Scientist: The target is an antibiotic biosynthesis monooxygenase from Flavobacteriaceae: MGLSNCETNKENELLDRISKLENEGQLVVQIAELVIDPNKLEAYTVLLQEGIKASVEIEPGVLSLYAMADKEQPNKITVVEIYAGMAAYESHITSPHFLKYKNGTLAMVESLVLTRTIPIIFAAKSN

The starting nanobody, numbered sequentially along its chain, is: DVQLVESGGGLVQPGGSLRLSCAASESALIKSYMAWYRQGPGEQRELVAVIGISGRTAYADSVKGRFTISRDNAKNMVYLLMSNLRPEDTAVYYCNRLSPGPWGQGTQVTVSS

Predicted starting complex, target first:
């Protein structure tokens, strides 16, 4: 089966698509900074992973969602979000899997700050 | 200092209808993604409806087909039309952006026969 070649081409295609959309000024690039109730962090992390996996799998306009925890304060989580445009972003926040994540985590999130950004560069090692 | 004020709640029989209103003190609030949430007795707060800037809507499975979210940007209003109400819809209803707070006082809806 030729899935390994498709996977390598898929990664290159994503970076090319991001670069094209950035050059055209269409990307929506956003940083979410969350503070999670430390007593609910494990449960939150499961729901976050499920939401991100579903979003990337189902929505062609969700180009990248990377989530990471502060090493010293793991309940402080940052998500770097890249969407193909405003229509893609609006479709994402009105999707069934986003609503499931939002409802499942409402009581776990102590604060959320969303910052719209202007990207400088997206790079990844290709080999 | 922007405020969202919920109104339109009340006592209604099962199968009845109500329209909730969310008034914003400034138009900037209404020009963003808006949502209705509810919190029933002894329950966690849940998101029930979302409306986007373009007017695209989404609903929780528990209310789909019975509730309609809408907005009137000229009046700085967001609405929730609730139809075919059930006892399970009994809750304090809140409007907000897609954020974990802060919350207003909400408006109580009680569905009882």
């Amino acid at each position: 089966m030729g899935l390994s070649n498709c996977e390598t081409n898929k990664e290159n295609e994503l970076l090319d698509r991001i670069s094209k959309l950035e050059n055209e000024g269409q990307l929506v690039v956003q940083i979410a900074e969350l503070v999670i109730d430390p007593n609910k962090l494990e449960a939150y992390t499961v729901l976050l992973q499920e939401g991100i996996k579903a979003s990337v799998e189902i929505e062609p306009g969700v180009l990248s969602l990377y989530a990471m925890a502060d090493k010293e304060q793991p309940n402080k989580i940052t998500v770097v979000e890249i969407y193909a445009g405003m229509a893609a972003y609006e479709s994402h926040i009105t999707s069934p899997h986003f609503l499931k994540y939002k409802n499942g985590t409402l009581a776990m999130v102590e604060s959320l700050v969303l910052t719209r950004t202007i990207p400088i560069i997206f790079a990844a090692k290709s080999n | 200092d922007v405020q969202l004020v919920e109104s339109g709640g009340g006592l209604v029989q099962p199968g009845g209808s109500l329209r909730l209103s969310c008034a914003a003190s400034e138009s900037a609030l209404i020009k963003s993604y808006m949502a209705w949430y509810r919190q029933g007795p002894g329950e966690q707060r849940e998101l029930v409806a979302v409306i986007g800037i373009s007017g695209r809507t989404a609903y929780a499975d528990s209310v789909k087909g019975r509730f309609t979210i809408s907005r009137d940007n000229a009046k700085n209003m967001v609405y929730l039309l609730m139809s075919n109400l059930r006892p399970e819809d009994t809750a304090v209803y809140y409007c907000n952006r897609l954020s974990p707070g802060p919350w207003g006082q909400g408006t109580q809806v009680t569905v009882s026969s």

Colleague: No binder here has been made or tested; all structures and binding effects are predictions.

Scientist: The first candidate is Y33→R/L98→I. In CDR1, Y33 rests on target Y89, E90 and I93. In CDR3, L98 touches target I93 and F98, and its backbone hydrogen-bonds to K102. What happens?

Colleague: The pair is predicted to destabilize the complex severely, leaving no reliable pose. Added charge or altered branching might fit this largely hydrophobic patch poorly, but neither mutation can be blamed alone.

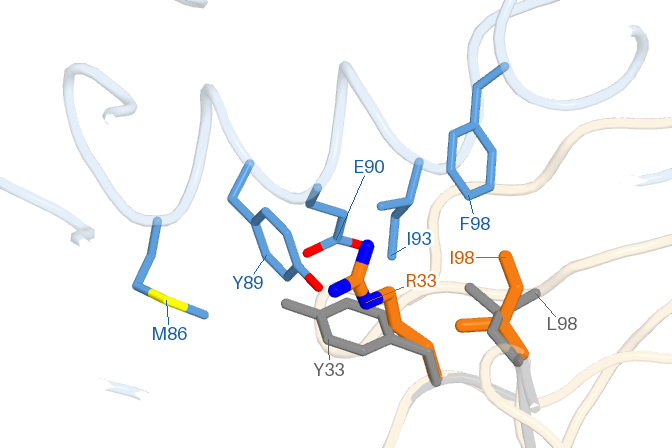
Y33→R/L98→I overlaid on the earlier pose near target Y89, E90, I93 and F98, with old side chains gray, new ones orange and target residues blue. Each close-up shows one of several predicted models, with close polar atoms joined by dashes; the text counts only contacts that most of the models share.

Scientist: What about I53→V/Y59→F in CDR2? The backbone of I53 hydrogen-bonds to target E90, and Y59 grazes target L99.

Colleague: Predicted affinity is essentially unchanged, so the starting design stays. Both contacts persist, as suits a backbone bond and a marginal touch, though binder P100 leaves target S111.

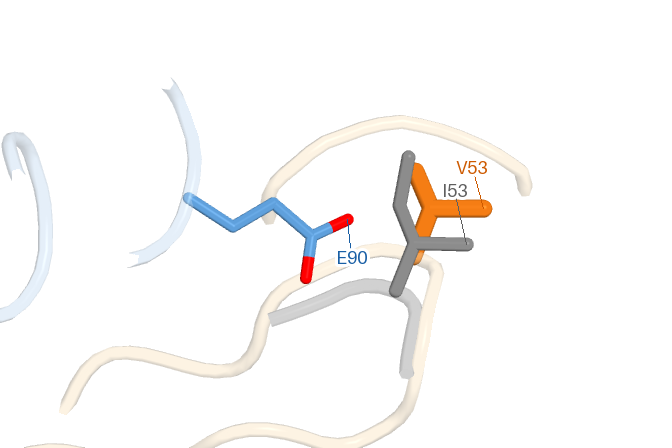
I53→V beside target E90.

Scientist: And I30→S, at a CDR1 position with no lasting target contact?

Colleague: The calculation favors it, making it the running best. Serine makes no lasting contact either, and binder L98 loses its backbone bond to target K102, so the contacts don't explain the gain.

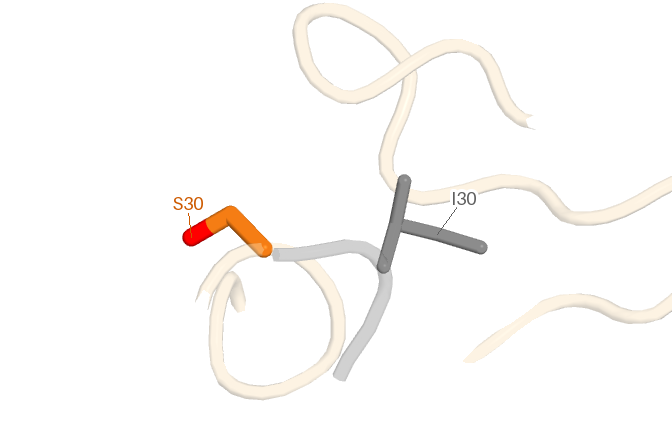
I30→S, with no target residue near enough to draw.

Scientist: Next is G52→Y/S54→H in CDR2. G52 skims target E90, while S54 hydrogen-bonds to it through backbone and side chain.

Colleague: This candidate is far less likely to bind, by the model, and finds no dependable pose. Two rings replacing small residues may crowd the target helix.

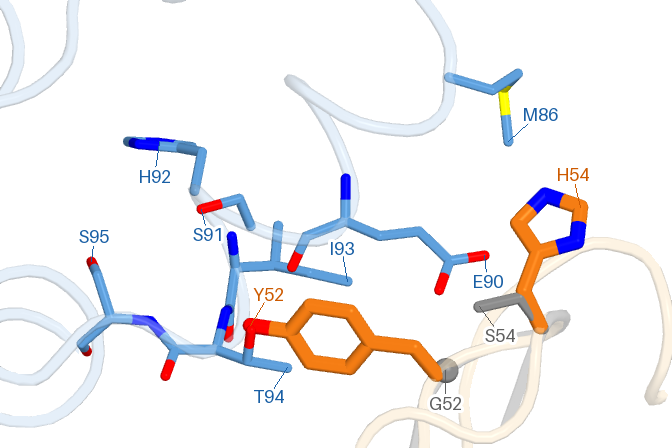
G52→Y/S54→H overlaid on the earlier pose near target E90, S91, I93 and T94.

Scientist: How does I53→R/A58→G fare? I53 has that backbone bond to target E90, and A58, also in CDR2, sits against target T94 and L99.

Colleague: It is expected to enhance affinity, and both mutations carry forward. R53 keeps the bond and G58 makes only faint contact, while binder V50 gains packing on target L99 and framework L47 on target K102. Removing the methyl may let these neighbors settle closer, though arginine could also contribute.

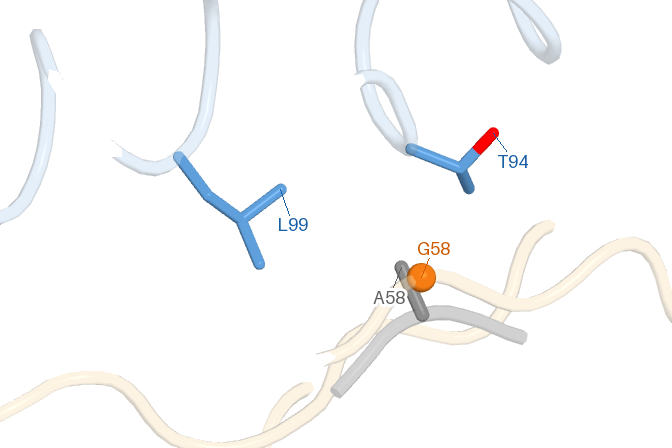
A58→G beside target T94 and L99.

Scientist: Consider G52→S/S99→N. G52 only skims target E90, and S99 in CDR3 has no regular partner.

Colleague: These are predicted to stabilize the complex and join the running best. S52 nestles against target E90 and hydrogen-bonds to it; N99 hydrogen-bonds to target K102 and leans on L112. Binder R53 and S54 lose their backbone bonds to E90, and L47 its packing on K102. Small polar groups pairing with charged partners plausibly outweigh that, though the credit can't be divided.

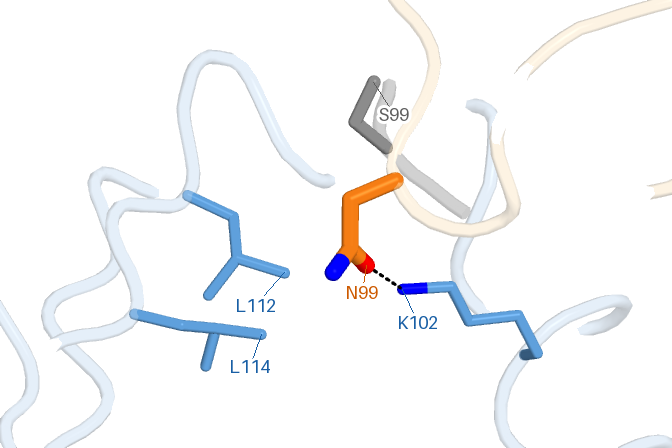
S99→N among target K102, L112 and L114.

Scientist: What does T57→L do? This CDR2 threonine just brushes target T94.

Colleague: The calculation has no real preference, so threonine stays. Leucine is equally peripheral, which probably explains it, although binder S54 regains its backbone bond to target E90.

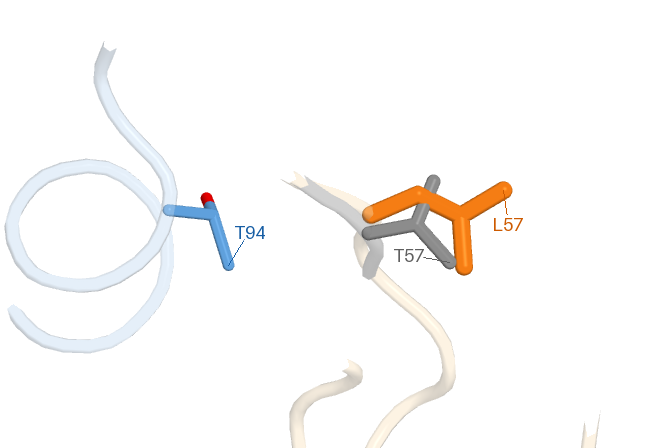
T57→L near target T94.

Scientist: And G58→L, where glycine lightly touches target T94 and L99?

Colleague: That is expected to reduce affinity sharply. Leucine reaches target T94, S95 and L99, but binder V50 loses its hold on T94 and L99. The larger side chain seems to wedge the surfaces apart.

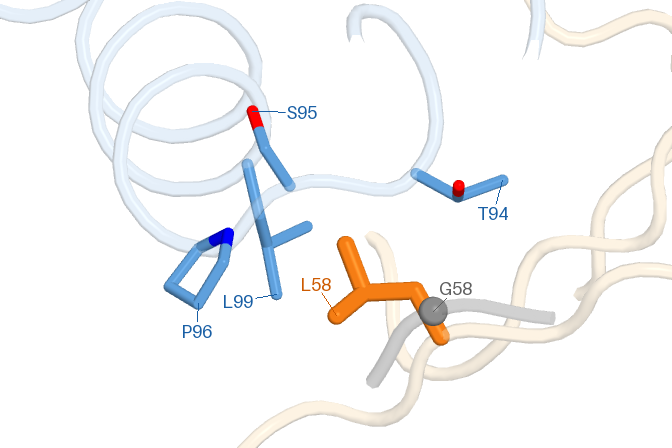
G58→L against target T94, S95, P96 and L99.

Scientist: Take S54→P/L98→Q. S54 hydrogen-bonds to target E90, and L98 now lies against target I93, F98 and K102.

Colleague: The calculation strongly disfavors it. Proline touches E90 without bonding, glutamine trades hydrophobic packing for a hydrogen bond to the I93 backbone, and binder L47 leaves target L99. Binder Y33 gains a bond to E90 and R56 reaches target T94, apparently without compensating. Either mutation could be responsible.

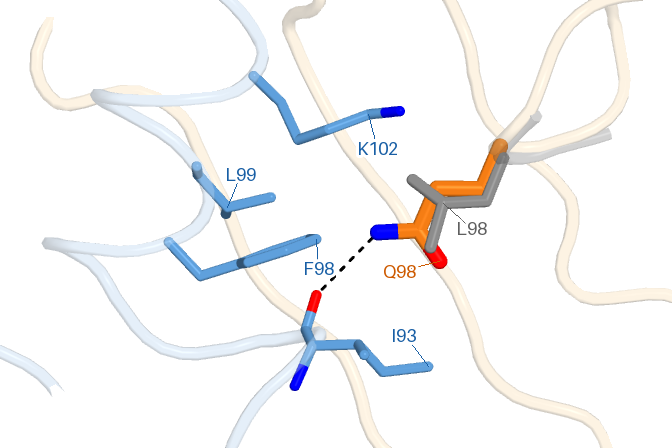
L98→Q among target I93, F98, L99 and K102.

Scientist: Then Y59→G/L98→G? Y59 grazes target L99, and L98 has the same packing on target I93, F98 and K102.

Colleague: By the model, binding is about as likely as before, and neither is kept. G98 gives up that packing but hydrogen-bonds to K102 through its backbone, while G59 still grazes L99. Binder Y33 swaps its packing on target Y89 and E90 for a bond to the I93 backbone, and S54 regains its backbone bond to E90. These may offset the missing leucine.

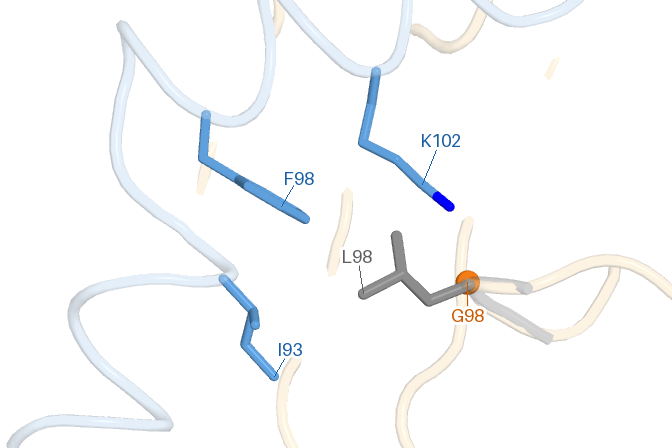
L98→G beside target I93, F98 and K102.

Scientist: What of T57→S/G58→Y? Both residues brush target T94, and G58 also brushes target L99.

Colleague: A large destabilization is predicted, with no credible pose. Given the result with leucine alone, bulk at binder position 58 is the likelier cause.

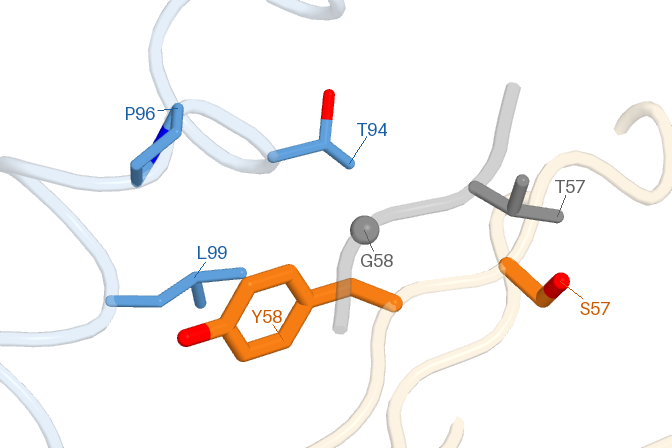
T57→S/G58→Y near target T94, P96 and L99.

Scientist: Suppose Y33→S replaces the ring lying on target Y89, E90 and I93.

Colleague: Expected affinity hardly moves, and tyrosine stays. Serine retains only a light touch on I93, so the ring seems to matter less than its contacts suggest.

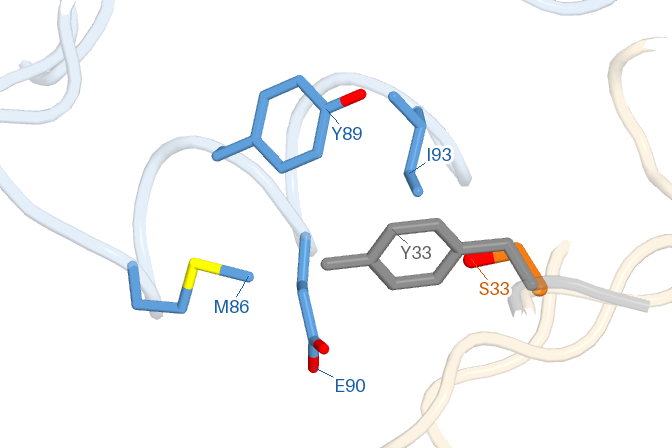
Y33→S near target Y89, E90 and I93.

Scientist: How about S52→Y/R56→N? S52 bonds to target E90, and R56, also in CDR2, lies along target E90 and S91.

Colleague: The model makes binding much less likely and yields no trustworthy pose. Both candidates with tyrosine at 52 behave this way, suggesting limited room, though each carries a second mutation.

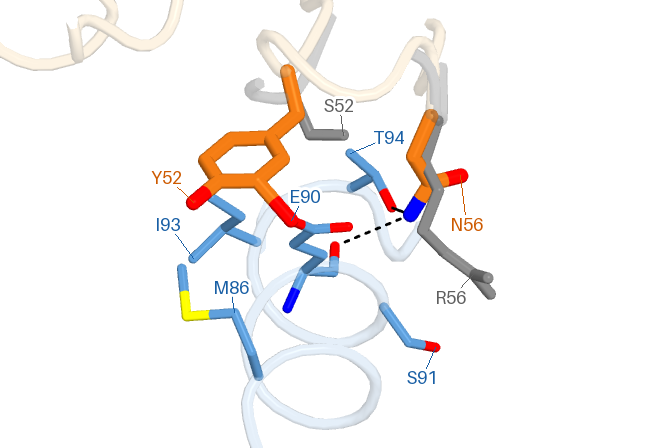
S52→Y/R56→N near target E90, S91, I93 and T94.

Scientist: And R56→Q alone, at that same contact with target E90 and S91?

Colleague: Predicted stability is much the same, so arginine remains. Glutamine keeps the E90 contact but not S91, suggesting positive charge is optional here.

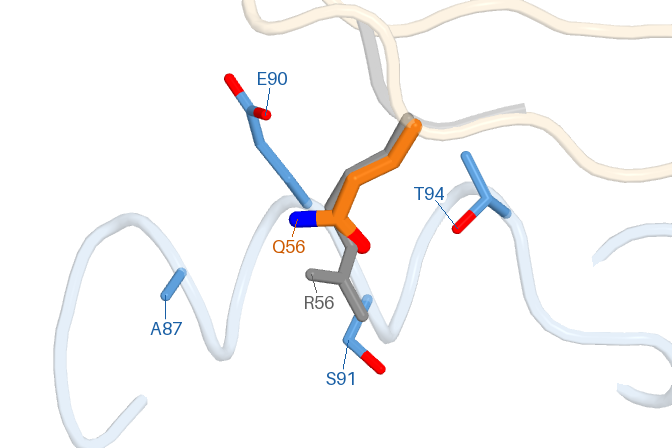
R56→Q beside target E90, S91 and T94.

Scientist: What follows from V50→H? This CDR2 valine sits on target T94 and L99.

Colleague: Affinity is expected to fall steeply. Histidine keeps those contacts and hydrogen-bonds to the target I93 backbone, while binder R56 reaches T94. The contacts alone don't explain the drop; burying a larger, polar ring may be costly.

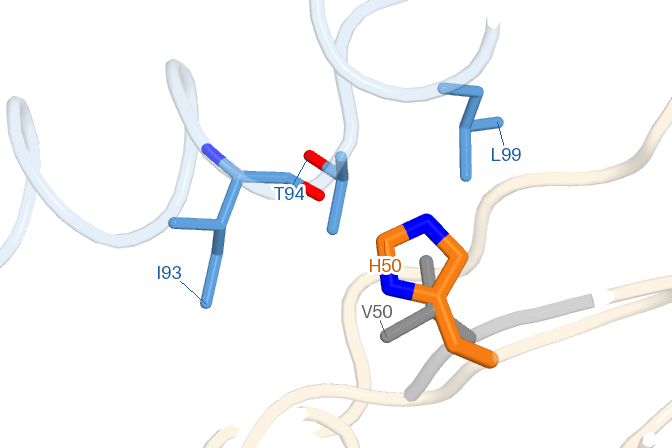
V50→H among target I93, T94 and L99.

Scientist: Now S52→N/R56→D, changing the serine bonded to target E90 and the arginine along target E90 and S91.

Colleague: It is heavily disfavored by the calculation. N52 touches E90 and target T94 but bonds to the backbone of E90 instead, as binder S54 regains its own backbone bond to that glutamate. D56 merely brushes T94. Repulsion between aspartate and E90 is plausible, as is the loss of serine's bond.

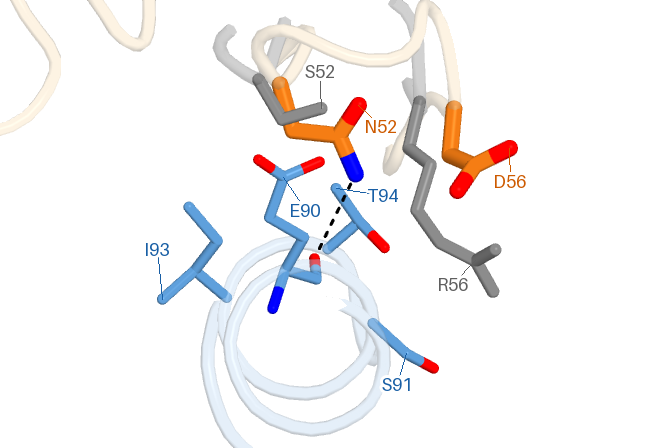
S52→N/R56→D near target E90, S91 and T94.

Scientist: What about Y33→D/P100→D? Y33 covers target Y89, E90 and I93, while P100 in CDR3 grazes target L106.

Colleague: The predicted effect on stability is negligible, and neither is adopted. D33 touches only I93, and D100 has no steady partner. Binder L98 leaves target K102 as L47 meets it, and binder R53 reaches target M86 but nears the like-charged target R116. Gains and losses may cancel.

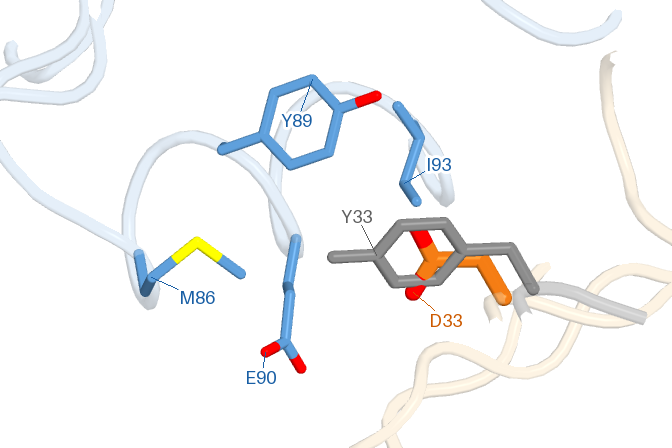
Y33→D near target M86, Y89, E90 and I93.

Scientist: And V50→F/N99→Q? V50 rests on target T94 and L99; N99 bonds to target K102 and touches L112.

Colleague: This pair is predicted to destabilize the complex greatly, and no convincing pose emerges. A ring at 50 may again be too large, or the longer amide may miss K102.

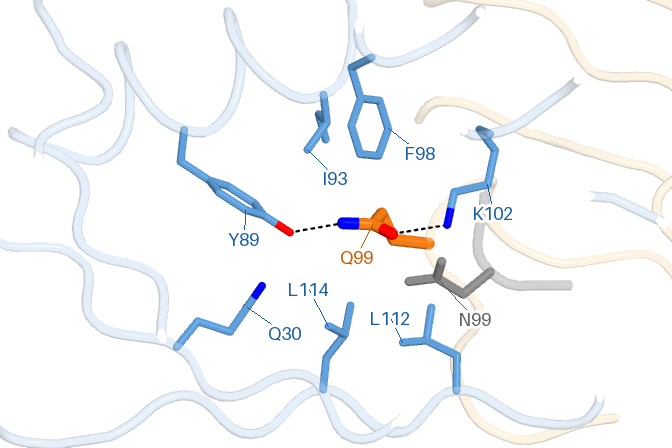
N99→Q near target F98, K102, L112 and L114.

Scientist: Take R56→Y/Y59→W, with R56 along target E90 and S91 and Y59 grazing target L99.

Colleague: The calculation rates it level with the running best, which stands. Y56 keeps those contacts and adds target T94, W59 still only grazes L99, and binder S54 regains its backbone bond to E90. Both positions probably have room for a large ring.

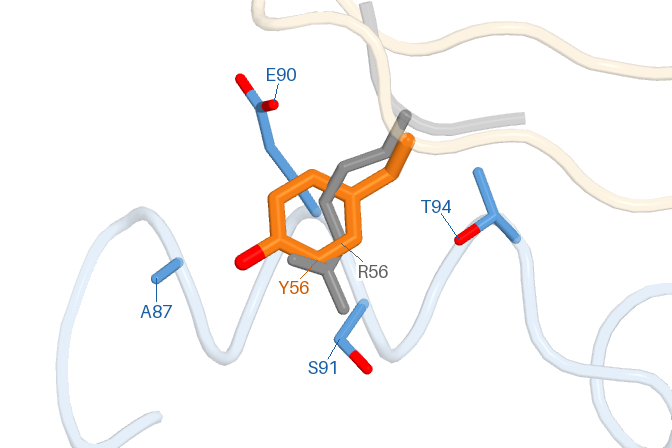
R56→Y beside target E90, S91 and T94.

Scientist: Which design comes out best overall?

Colleague: The one carrying I30→S/G52→S/I53→R/A58→G/S99→N. It has a confidently modelled interface and is far more likely to bind than the start, by the model: DVQLVESGGGLVQPGGSLRLSCAASESALSKSYMAWYRQGPGEQRELVAVISRSGRTGYADSVKGRFTISRDNAKNMVYLLMSNLRPEDTAVYYCNRLNPGPWGQGTQVTVSS

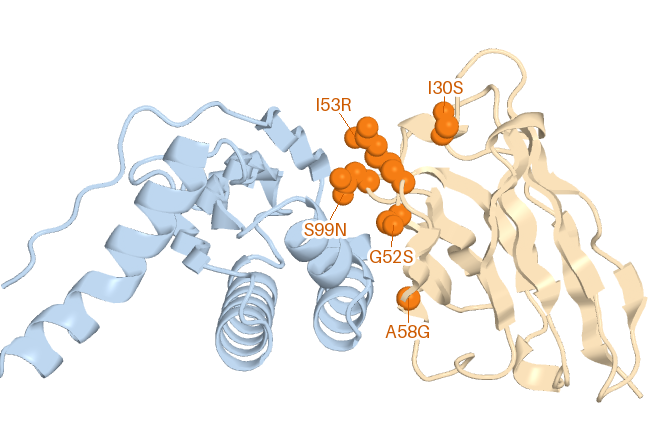
The whole final complex, with the target pale blue, the binder pale orange and side chains differing from the start as orange spheres.

Scientist: So what does this target want from a binder?

Colleague: The predictions favor a close fit against its helical surface from Y89 to L106. Target E90 suits small hydrogen-bonding residues, the binder's S52 and S54. Target T94 and L99 suit a compact hydrophobic V50 with a tiny neighbor, G58. Binder N99 offers a short amide to target K102 and touches L112. From the framework, L47 meets target L99 and N103, while Y37 and R45 cover target L106, though none of these three is varied. Serine is favored at binder position 30 for unclear reasons.

Binder Y33 and L98 pack around target I93, yet each can shrink in some candidates with little predicted cost, and binder positions 56, 57 and 59 accept varied side chains. The clearest things to avoid are bulk at 58 and a polar ring at 50. With less certainty, because they appear only in pairs, the predictions also disfavor tyrosine or asparagine at 52, replacing S54, aspartate or asparagine at 56, and the combinations Y33→R/L98→I, S54→P/L98→Q and V50→F/N99→Q.